Design review of a minibinder against an Actinoplanes Atu4866 domain

The target is an Atu4866 domain-containing protein from Actinoplanes, possibly just one domain of the full chain. Its site combines a largely hydrophobic patch of strands with loops that carry charged and polar side chains.

Target sequence: MRFHRHVDTTDLDAAGVPVGPWLSADGTVRLDIKTDGTYVGKVLGRKRPARGTYHLEDGVLTLDDDSGLHTPVTVRGDALEMAGHRLGRVAL

Starting binder, 63 residues: MKKLYEELREEYMEQAKEAFPRFIAELKAEGEKLTPSEIERYKWYFMGGAHEQFEDIMEKLLQ

Predicted complex (target, then binder):
């Protein structure tokens, strides 16, 4: 009876965090959200990737860039909306 | 040193933040019609570009 107590692994995950690579519809912005609480953003034509951490608060994901910019990200089905960009998962 | 670097970044990025509304106003004065979503897109590119420029400057100064 007590042998089944295993674990709310869902309590250990970043529930609602859209981990993985995302690409804007025009292909110019790539966002790579990582399980370690960090992200990398790449913009076509720039030599330096954007980097930072993120936090999830009341169902809203916020990217906290190393520059000090805070960008809300909305998850809408299989897409993200971020600063006027619509991003889909990579591998379409 | 690390504290000074971050203070310089903060000042540079604050100047960029203050400059962005003027950039948008100039586009509007030239006849651009911008939705709120397009303005947020411009802001993200503008602020990201300023940060890249700051890092390029600092890399050259620290060489």
């Amino acid at each position: 009876m007590r042998f089944h107590r295993h674990v709310d692994t869902t309590d250990l995950d970043a529930a609602g965090v859209p981990v993985g690579p995302w690409l804007s519809a025009d292909g110019t912005v790539r966002l790579d959200i990582k399980t370690d609480g960090t992200y990398v953003g790449k913009v076509l034509g720039r030599k330096r990737p954007a980097r930072g951490t993120y936090h999830l608060e009341d169902g809203v994901l916020t990217l906290d860039d190393d520059s000090g910019l805070h960008t809300p990200v909305t998850v809408r089905g299989d897409a993200l909306e971020m600063a006027g960009h619509r991003l889909g998962r990579v591998a379409l | 040193m690390k504290k000074l670097y971050e203070e310089l970044r903060e000042e540079y990025m604050e100047q960029a933040k203050e400059a962005f509304p003027r950039f948008i106003a100039e586009l509007k004065a030239e006849g651009e019609k911008l939705t709120p979503s397009e303005i947020e897109r411009y802001k993200w590119y503008f602020m990201g570009g300023a940060h890249e420029q700051f890092e390029d400057i600092m890399e050259k100064l620290l060489q």

Every structure and every effect on binding described here comes from calculation, with nothing measured in an experiment.

The starting binder meets the target mainly through helix 2. Binder W44 lies against target V29, V43, M82, A83 and H85, while binder E52, E55, D56 and E59 face the target's basic loop of R46, K47 and R48. Binder H51, along with R9 and M13 from helix 1, rests on target S67 in another loop. Each round applies its substitutions to the running best, which is initially the starting binder.

Round 1. E38D shortens a helix 2 glutamate that has no consistent contact with the target. Predicted binding is essentially unchanged, and the substitution is not kept. The aspartate finds no lasting partner either, which probably explains why the length matters so little.

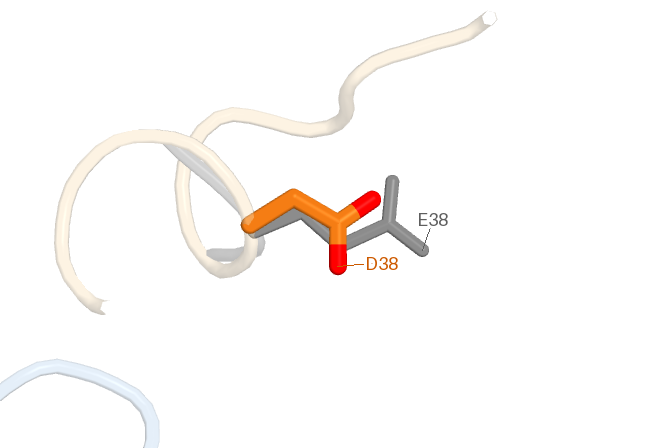
Binder E38D, with the old side chain in gray and the new in orange; target residues are blue in close-ups, though none is near enough to appear here. Each close-up shows one of several predicted models, with close polar atoms joined by dashes; the text counts only contacts that most of the models share.

Round 2. W44D, G49E and H51A change helix 2 together. The tryptophan covers the target's hydrophobic patch, the glycine grazes target R46, and the histidine rests on target S67. The calculation disfavors the variant, and it is dropped. It has no reliable binding position. Replacing a large ring with a small charged group on a nonpolar surface is a plausible cause, but the three effects cannot be separated.

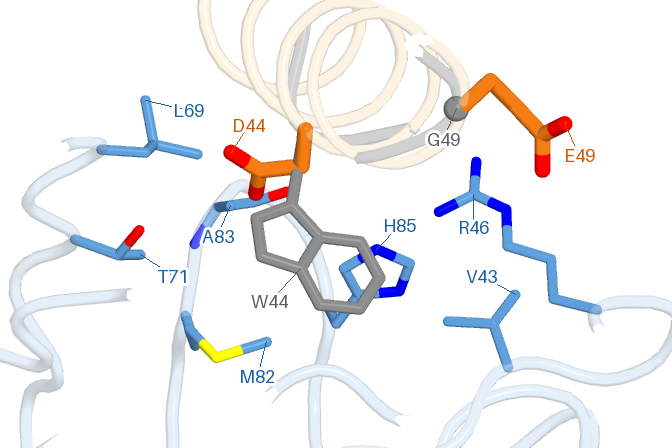
Binder W44D and G49E, overlaid on the earlier pose, with target V43, R46, L69, T71, M82, A83 and H85.

Round 3. E55D trims a helix 2 glutamate that lies against target R48. Predicted binding is weaker, so the starting binder stays. The variant's placement is too uncertain to assign contacts. Since the charge is preserved, the likely loss is the reach needed to lie alongside the arginine.

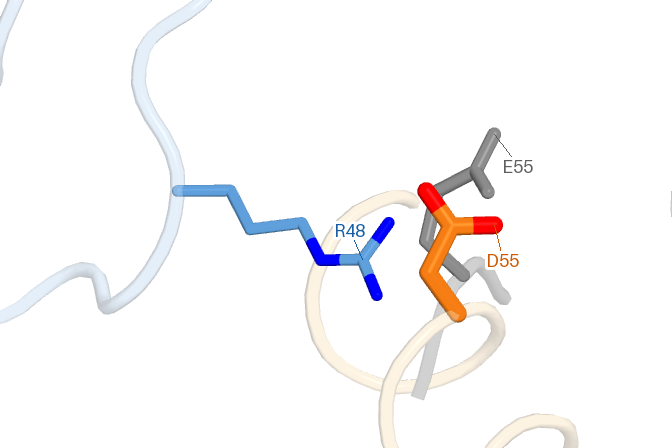
Binder E55D beside target R48.

Round 4. H51E puts an acid in place of the helix 2 histidine that touches target S67. The result is inferior by the score and is set aside. No dependable arrangement of the complex emerges, but target D65 and D66 are nearby and may repel the added negative charge.

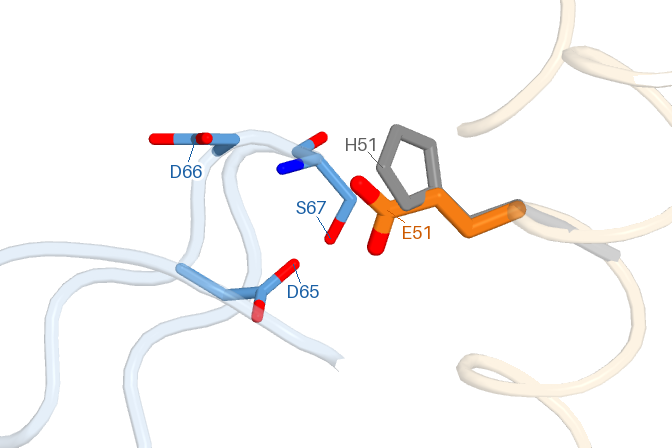
Binder H51E, superimposed on the earlier pose, with target D65, D66 and S67.

Round 5. K17E in helix 1 accompanies G49N and E55Q in helix 2. The lysine has no regular target partner, the glycine only brushes target R46, and the glutamate leans on target R48. Predicted binding is stronger, and this design becomes the running best. Binder N49 hydrogen-bonds to target R46, binder Q55 stays against target R48, and binder E17 remains uninvolved. Binder E52 also shifts its packing from target R48 to K47. The new hydrogen bond may help, though no single substitution can be credited.

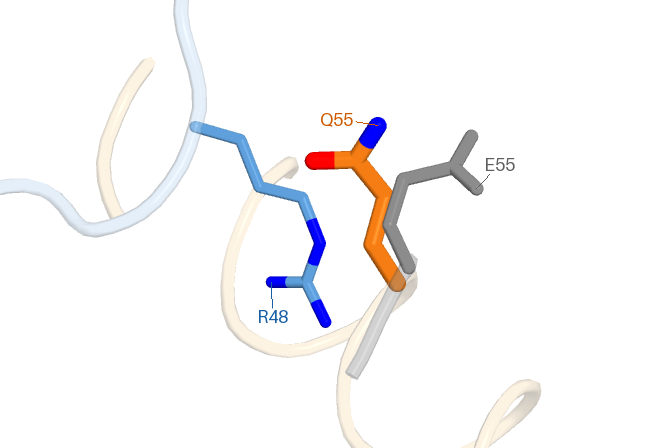
Binder E55Q next to target R48.

Round 6. Q55W and D56N alter neighbors in helix 2, where the glutamine contacts target R48 and the aspartate forms salt bridges with target K47 and R48. The pair is predicted to destabilize the complex greatly and is discarded. The binder can no longer be placed with confidence. Neutralizing the aspartate would remove attraction to the basic loop, and the tryptophan may crowd it; either could be responsible.

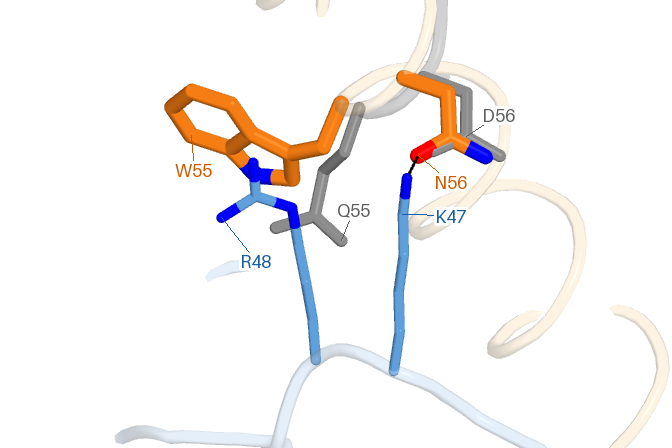
Binder D56N and Q55W with target K47 and R48.

Round 7. N49Q lengthens the helix 2 amide that hydrogen-bonds to target R46. The calculation strongly disfavors it, and asparagine stays. The modelled complex is too uncertain to show why. With the amide chemistry unchanged, a reasonable inference is that the extra methylene fits poorly so close to the loop.

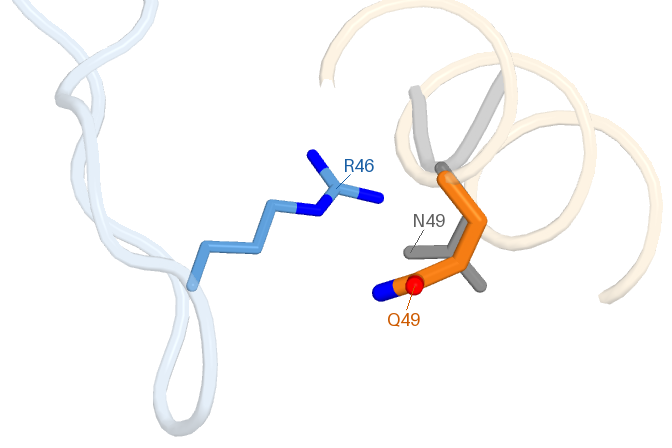
Binder N49Q, laid over the earlier pose, near target R46.

Round 8. G48S and E52L both fall in helix 2. The glycine lightly touches target R46 and L69, while the glutamate lies against target R46 and K47 and hydrogen-bonds to the backbone of target K47 and R48. Predicted binding is much weaker, and neither change is kept. No trustworthy pose results. A leucine side chain cannot make those hydrogen bonds, and serine adds bulk at a close approach, so both may contribute.

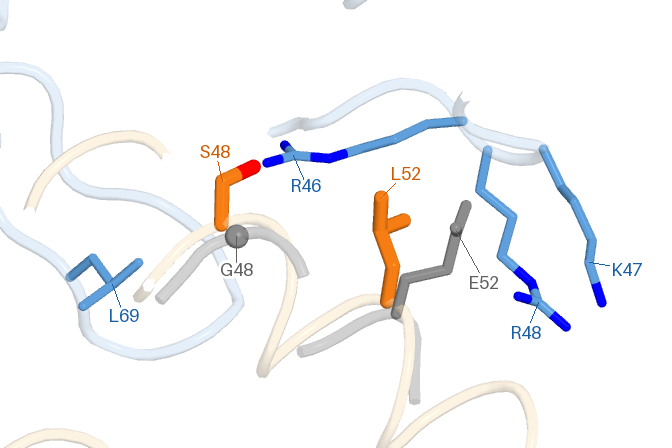
Binder E52L and G48S on the earlier pose, with target R46, K47, R48 and L69.

Round 9. H51F and E52D replace the helix 2 histidine on target S67 and the adjacent glutamate that holds the basic loop's backbone. The pair is superior by the score, and both substitutions enter the running best. Binder F51 lies across target D66 and S67. Binder D52 forms salt bridges with target R46 and R48 and keeps a hydrogen bond to the backbone of target K47. New hydrogen bonds involving backbone atoms join binder S37, R41 and G48 to target G84, A83 and R46, respectively. Meanwhile, binder Y45 and N49 lose their hydrogen bonds to target R46, and binder M47 leaves target L69. The shorter acid may seat the loop better and the phenyl ring may improve packing, but their shares are unknown.

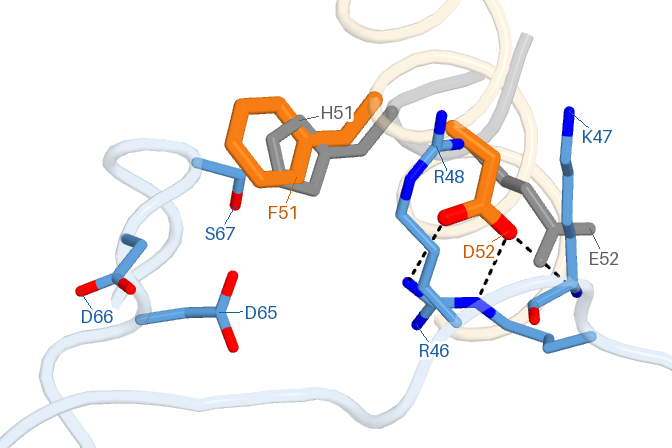
Binder E52D and H51F with target R46, K47, R48, D65, D66 and S67.

Round 10. Y45H exchanges a helix 2 tyrosine that now contacts target V43, G45 and R46 and hydrogen-bonds to the backbone of target G45. The substitution is predicted to stabilize the complex and is carried forward. Binder H45 hydrogen-bonds to target H85, binder M47 returns to target L69, and binder D52 gains a hydrogen bond to the backbone of target R48. Binder S37 and E40 give up hydrogen bonds to target G84, and binder D56 loses its packing against target K47. The smaller polar ring seems to suit the edge of the patch and may let the helix settle differently.

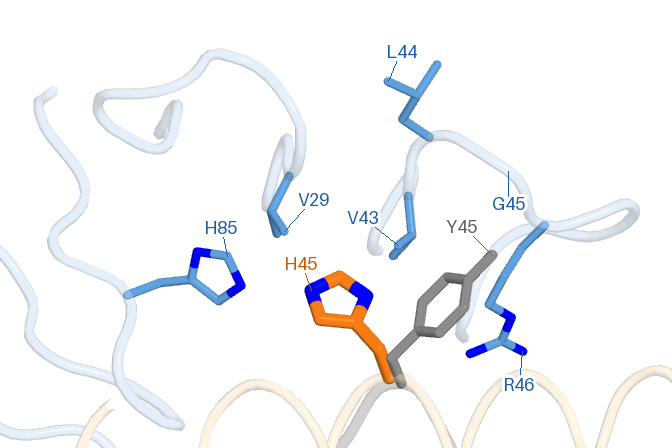
Binder Y45H among target V29, V43, L44, G45, R46 and H85.

Round 11. D52L replaces the helix 2 aspartate that pairs with target R46 and R48 and bonds to the backbone of their loop. The variant is far inferior by the score, so aspartate remains. Its position on the target is unresolved. Leucine is similar in shape but nonpolar, which points to the carboxylate's charge and hydrogen bonding as the important features.

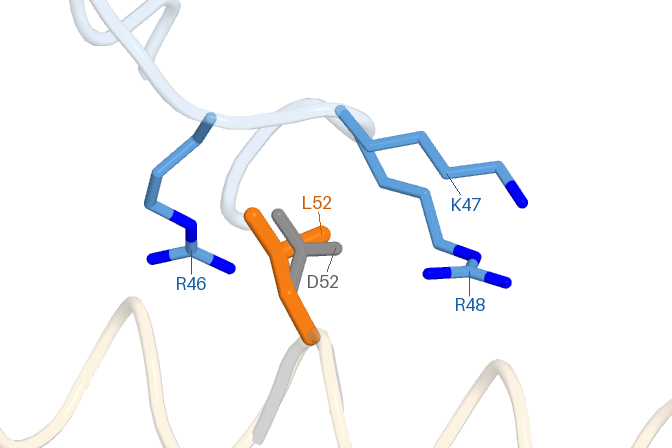
Binder D52L, overlaid on the earlier pose, with target R46, K47 and R48.

Round 12. R9I and M13I change helix 1. The arginine hydrogen-bonds to the backbone of target D66 and rests on target S67, which the methionine just reaches. Predicted binding is far weaker, and the running best stands. Both isoleucines touch target S67, and binder I13 also meets target L69, but the hydrogen bond is gone. The added nonpolar contact apparently fails to replace what the longer side chains provide, although either substitution could carry the cost.

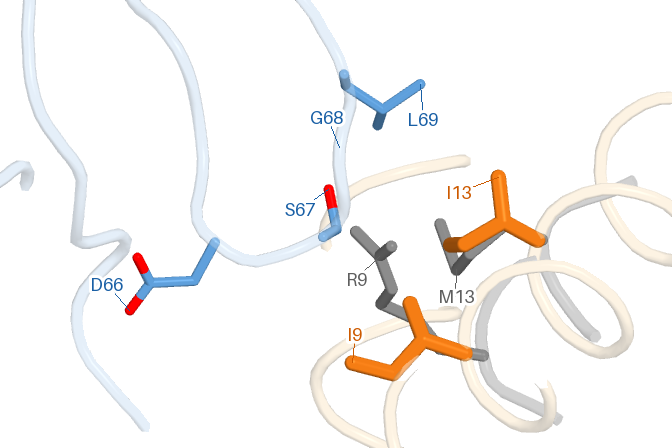
Binder R9I and M13I facing target D66, S67, G68 and L69.

Round 13. F51K and E59A, both in helix 2, replace the ring on target D66 and S67 and an acid paired with target R48. The calculation heavily disfavors the combination, which is dropped. Binder K51 forms salt bridges with target D65 and D66, while binder A59 has no lasting contact. Among other shifts, target R46 regains a hydrogen bond with binder N49 and loses one with binder G48. The new salt bridges may not repay the cost of stripping water from the charges, or the loss of the ring or the acid may dominate.

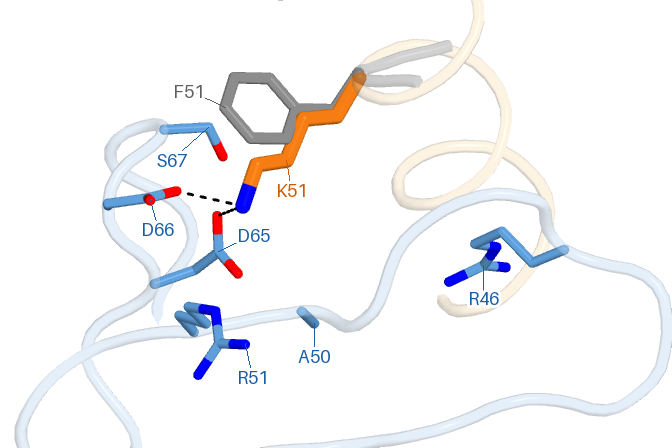
Binder F51K with target R46, A50, R51, D65, D66 and S67.

Round 14. R9S alone shortens the helix 1 residue that reaches target S67 and the backbone of target D66. It is predicted to destabilize the complex, and arginine is retained. The serine only skims target S67 and lacks the hydrogen bond, although binder W44 picks up target T71. Arginine's length probably lets it both bond to and lie against this loop.

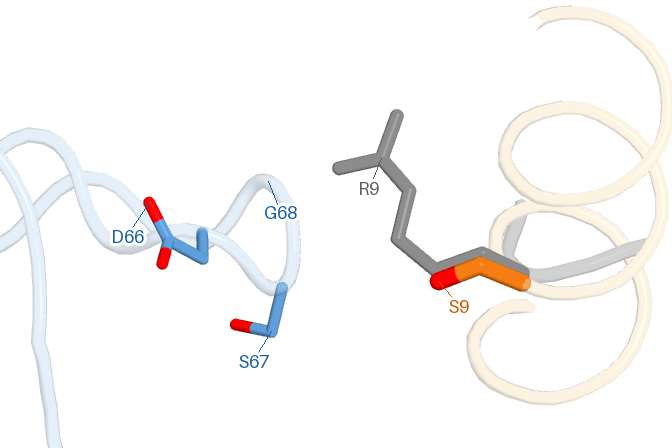
Binder R9S near target D66, S67 and G68.

Round 15. E40L makes a helix 2 residue that touches target A83 hydrophobic. The two designs are about level by the score, and the running best keeps its glutamate. Leucine makes the same contact, suggesting that charge matters little here.

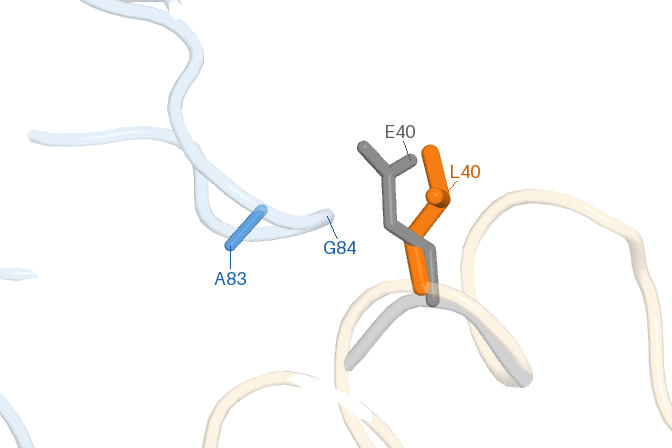
Binder E40L beside target A83 and G84.

Round 16. F51W and D52V enlarge the helix 2 ring on target D66 and S67 and replace the aspartate that grips the basic loop. Predicted binding is much weaker, and both are rejected. No convincing binding geometry is found. Losing the carboxylate could be enough to explain this, as round 11 suggests, so the effect of tryptophan remains open.

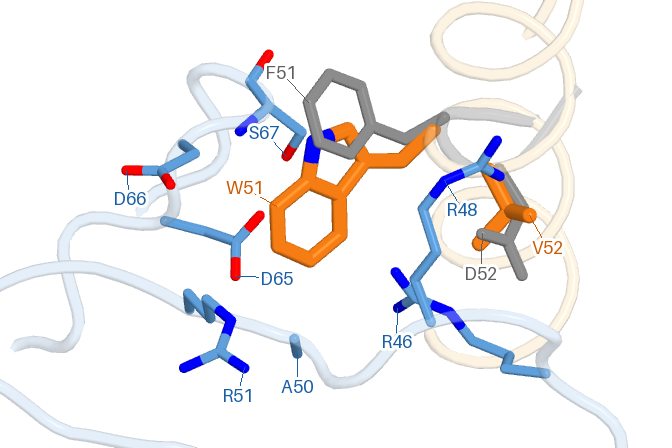
Binder D52V and F51W, superimposed on the earlier pose, with target residues including R46, R48, D65, D66 and S67.

Round 17. R9N in helix 1 joins S37M and Q55E in helix 2. The arginine engages target D66 and S67, the serine grazes target G84, and the glutamine lies along target R48. This variant is inferior by the score and is not adopted. Binder N9 hydrogen-bonds to the backbone of target S67, binder M37 rests on target G84, and binder E55 contacts target R48 without a salt bridge. A cost from losing the arginine would agree with round 14, but it is not isolated here.

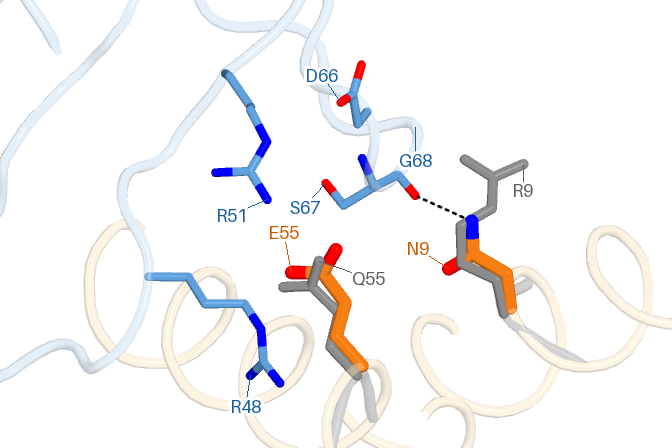
Binder R9N and Q55E with target R48, R51, D66, S67 and G68.

The overall best is the design from round 10, which carries K17E, Y45H, G49N, H51F, E52D and E55Q. Its predicted binding is far stronger than that of the starting binder, and its interface is modelled with confidence.

Final binder sequence: MKKLYEELREEYMEQAEEAFPRFIAELKAEGEKLTPSEIERYKWHFMGNAFDQFQDIMEKLLQ

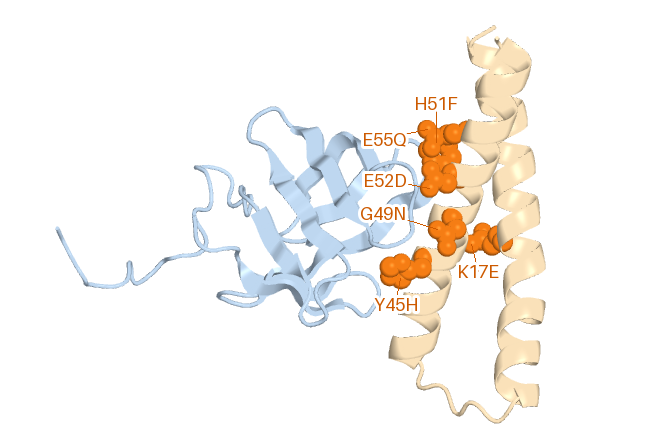
The whole final complex, with the target in pale blue, the binder in pale orange and the side chains that differ from the start as orange spheres.

The predictions favor a helix that presents acids to the target's basic loop. The clearest need is a carboxylate at binder position 52, where aspartate engages both the arginines and the loop backbone. Binder D56 and E59 add salt bridges, although neither is tested alone. Binder position 55 appears to need the reach of glutamine or glutamate. Close to the loop, the best design keeps compact residues, binder G48 and N49.

On the hydrophobic patch, the favored design places binder W44 across the strands and binder M47 on target L69, with binder H45 hydrogen-bonding to target H85. Against target D66 and S67, it uses a long hydrogen-bond donor, binder R9, and an uncharged ring, binder F51, whose gain is seen only together with E52D. Binder positions 38 and 40 tolerate the substitutions tried.

The calculations argue against a nonpolar residue at binder position 52, an acid at 51, aspartate at 55, glutamine at 49 and shorter replacements for the arginine at 9. They also counsel against trading established contacts for new ones, since a variant can gain salt bridges or nonpolar packing and still be predicted to bind far more weakly.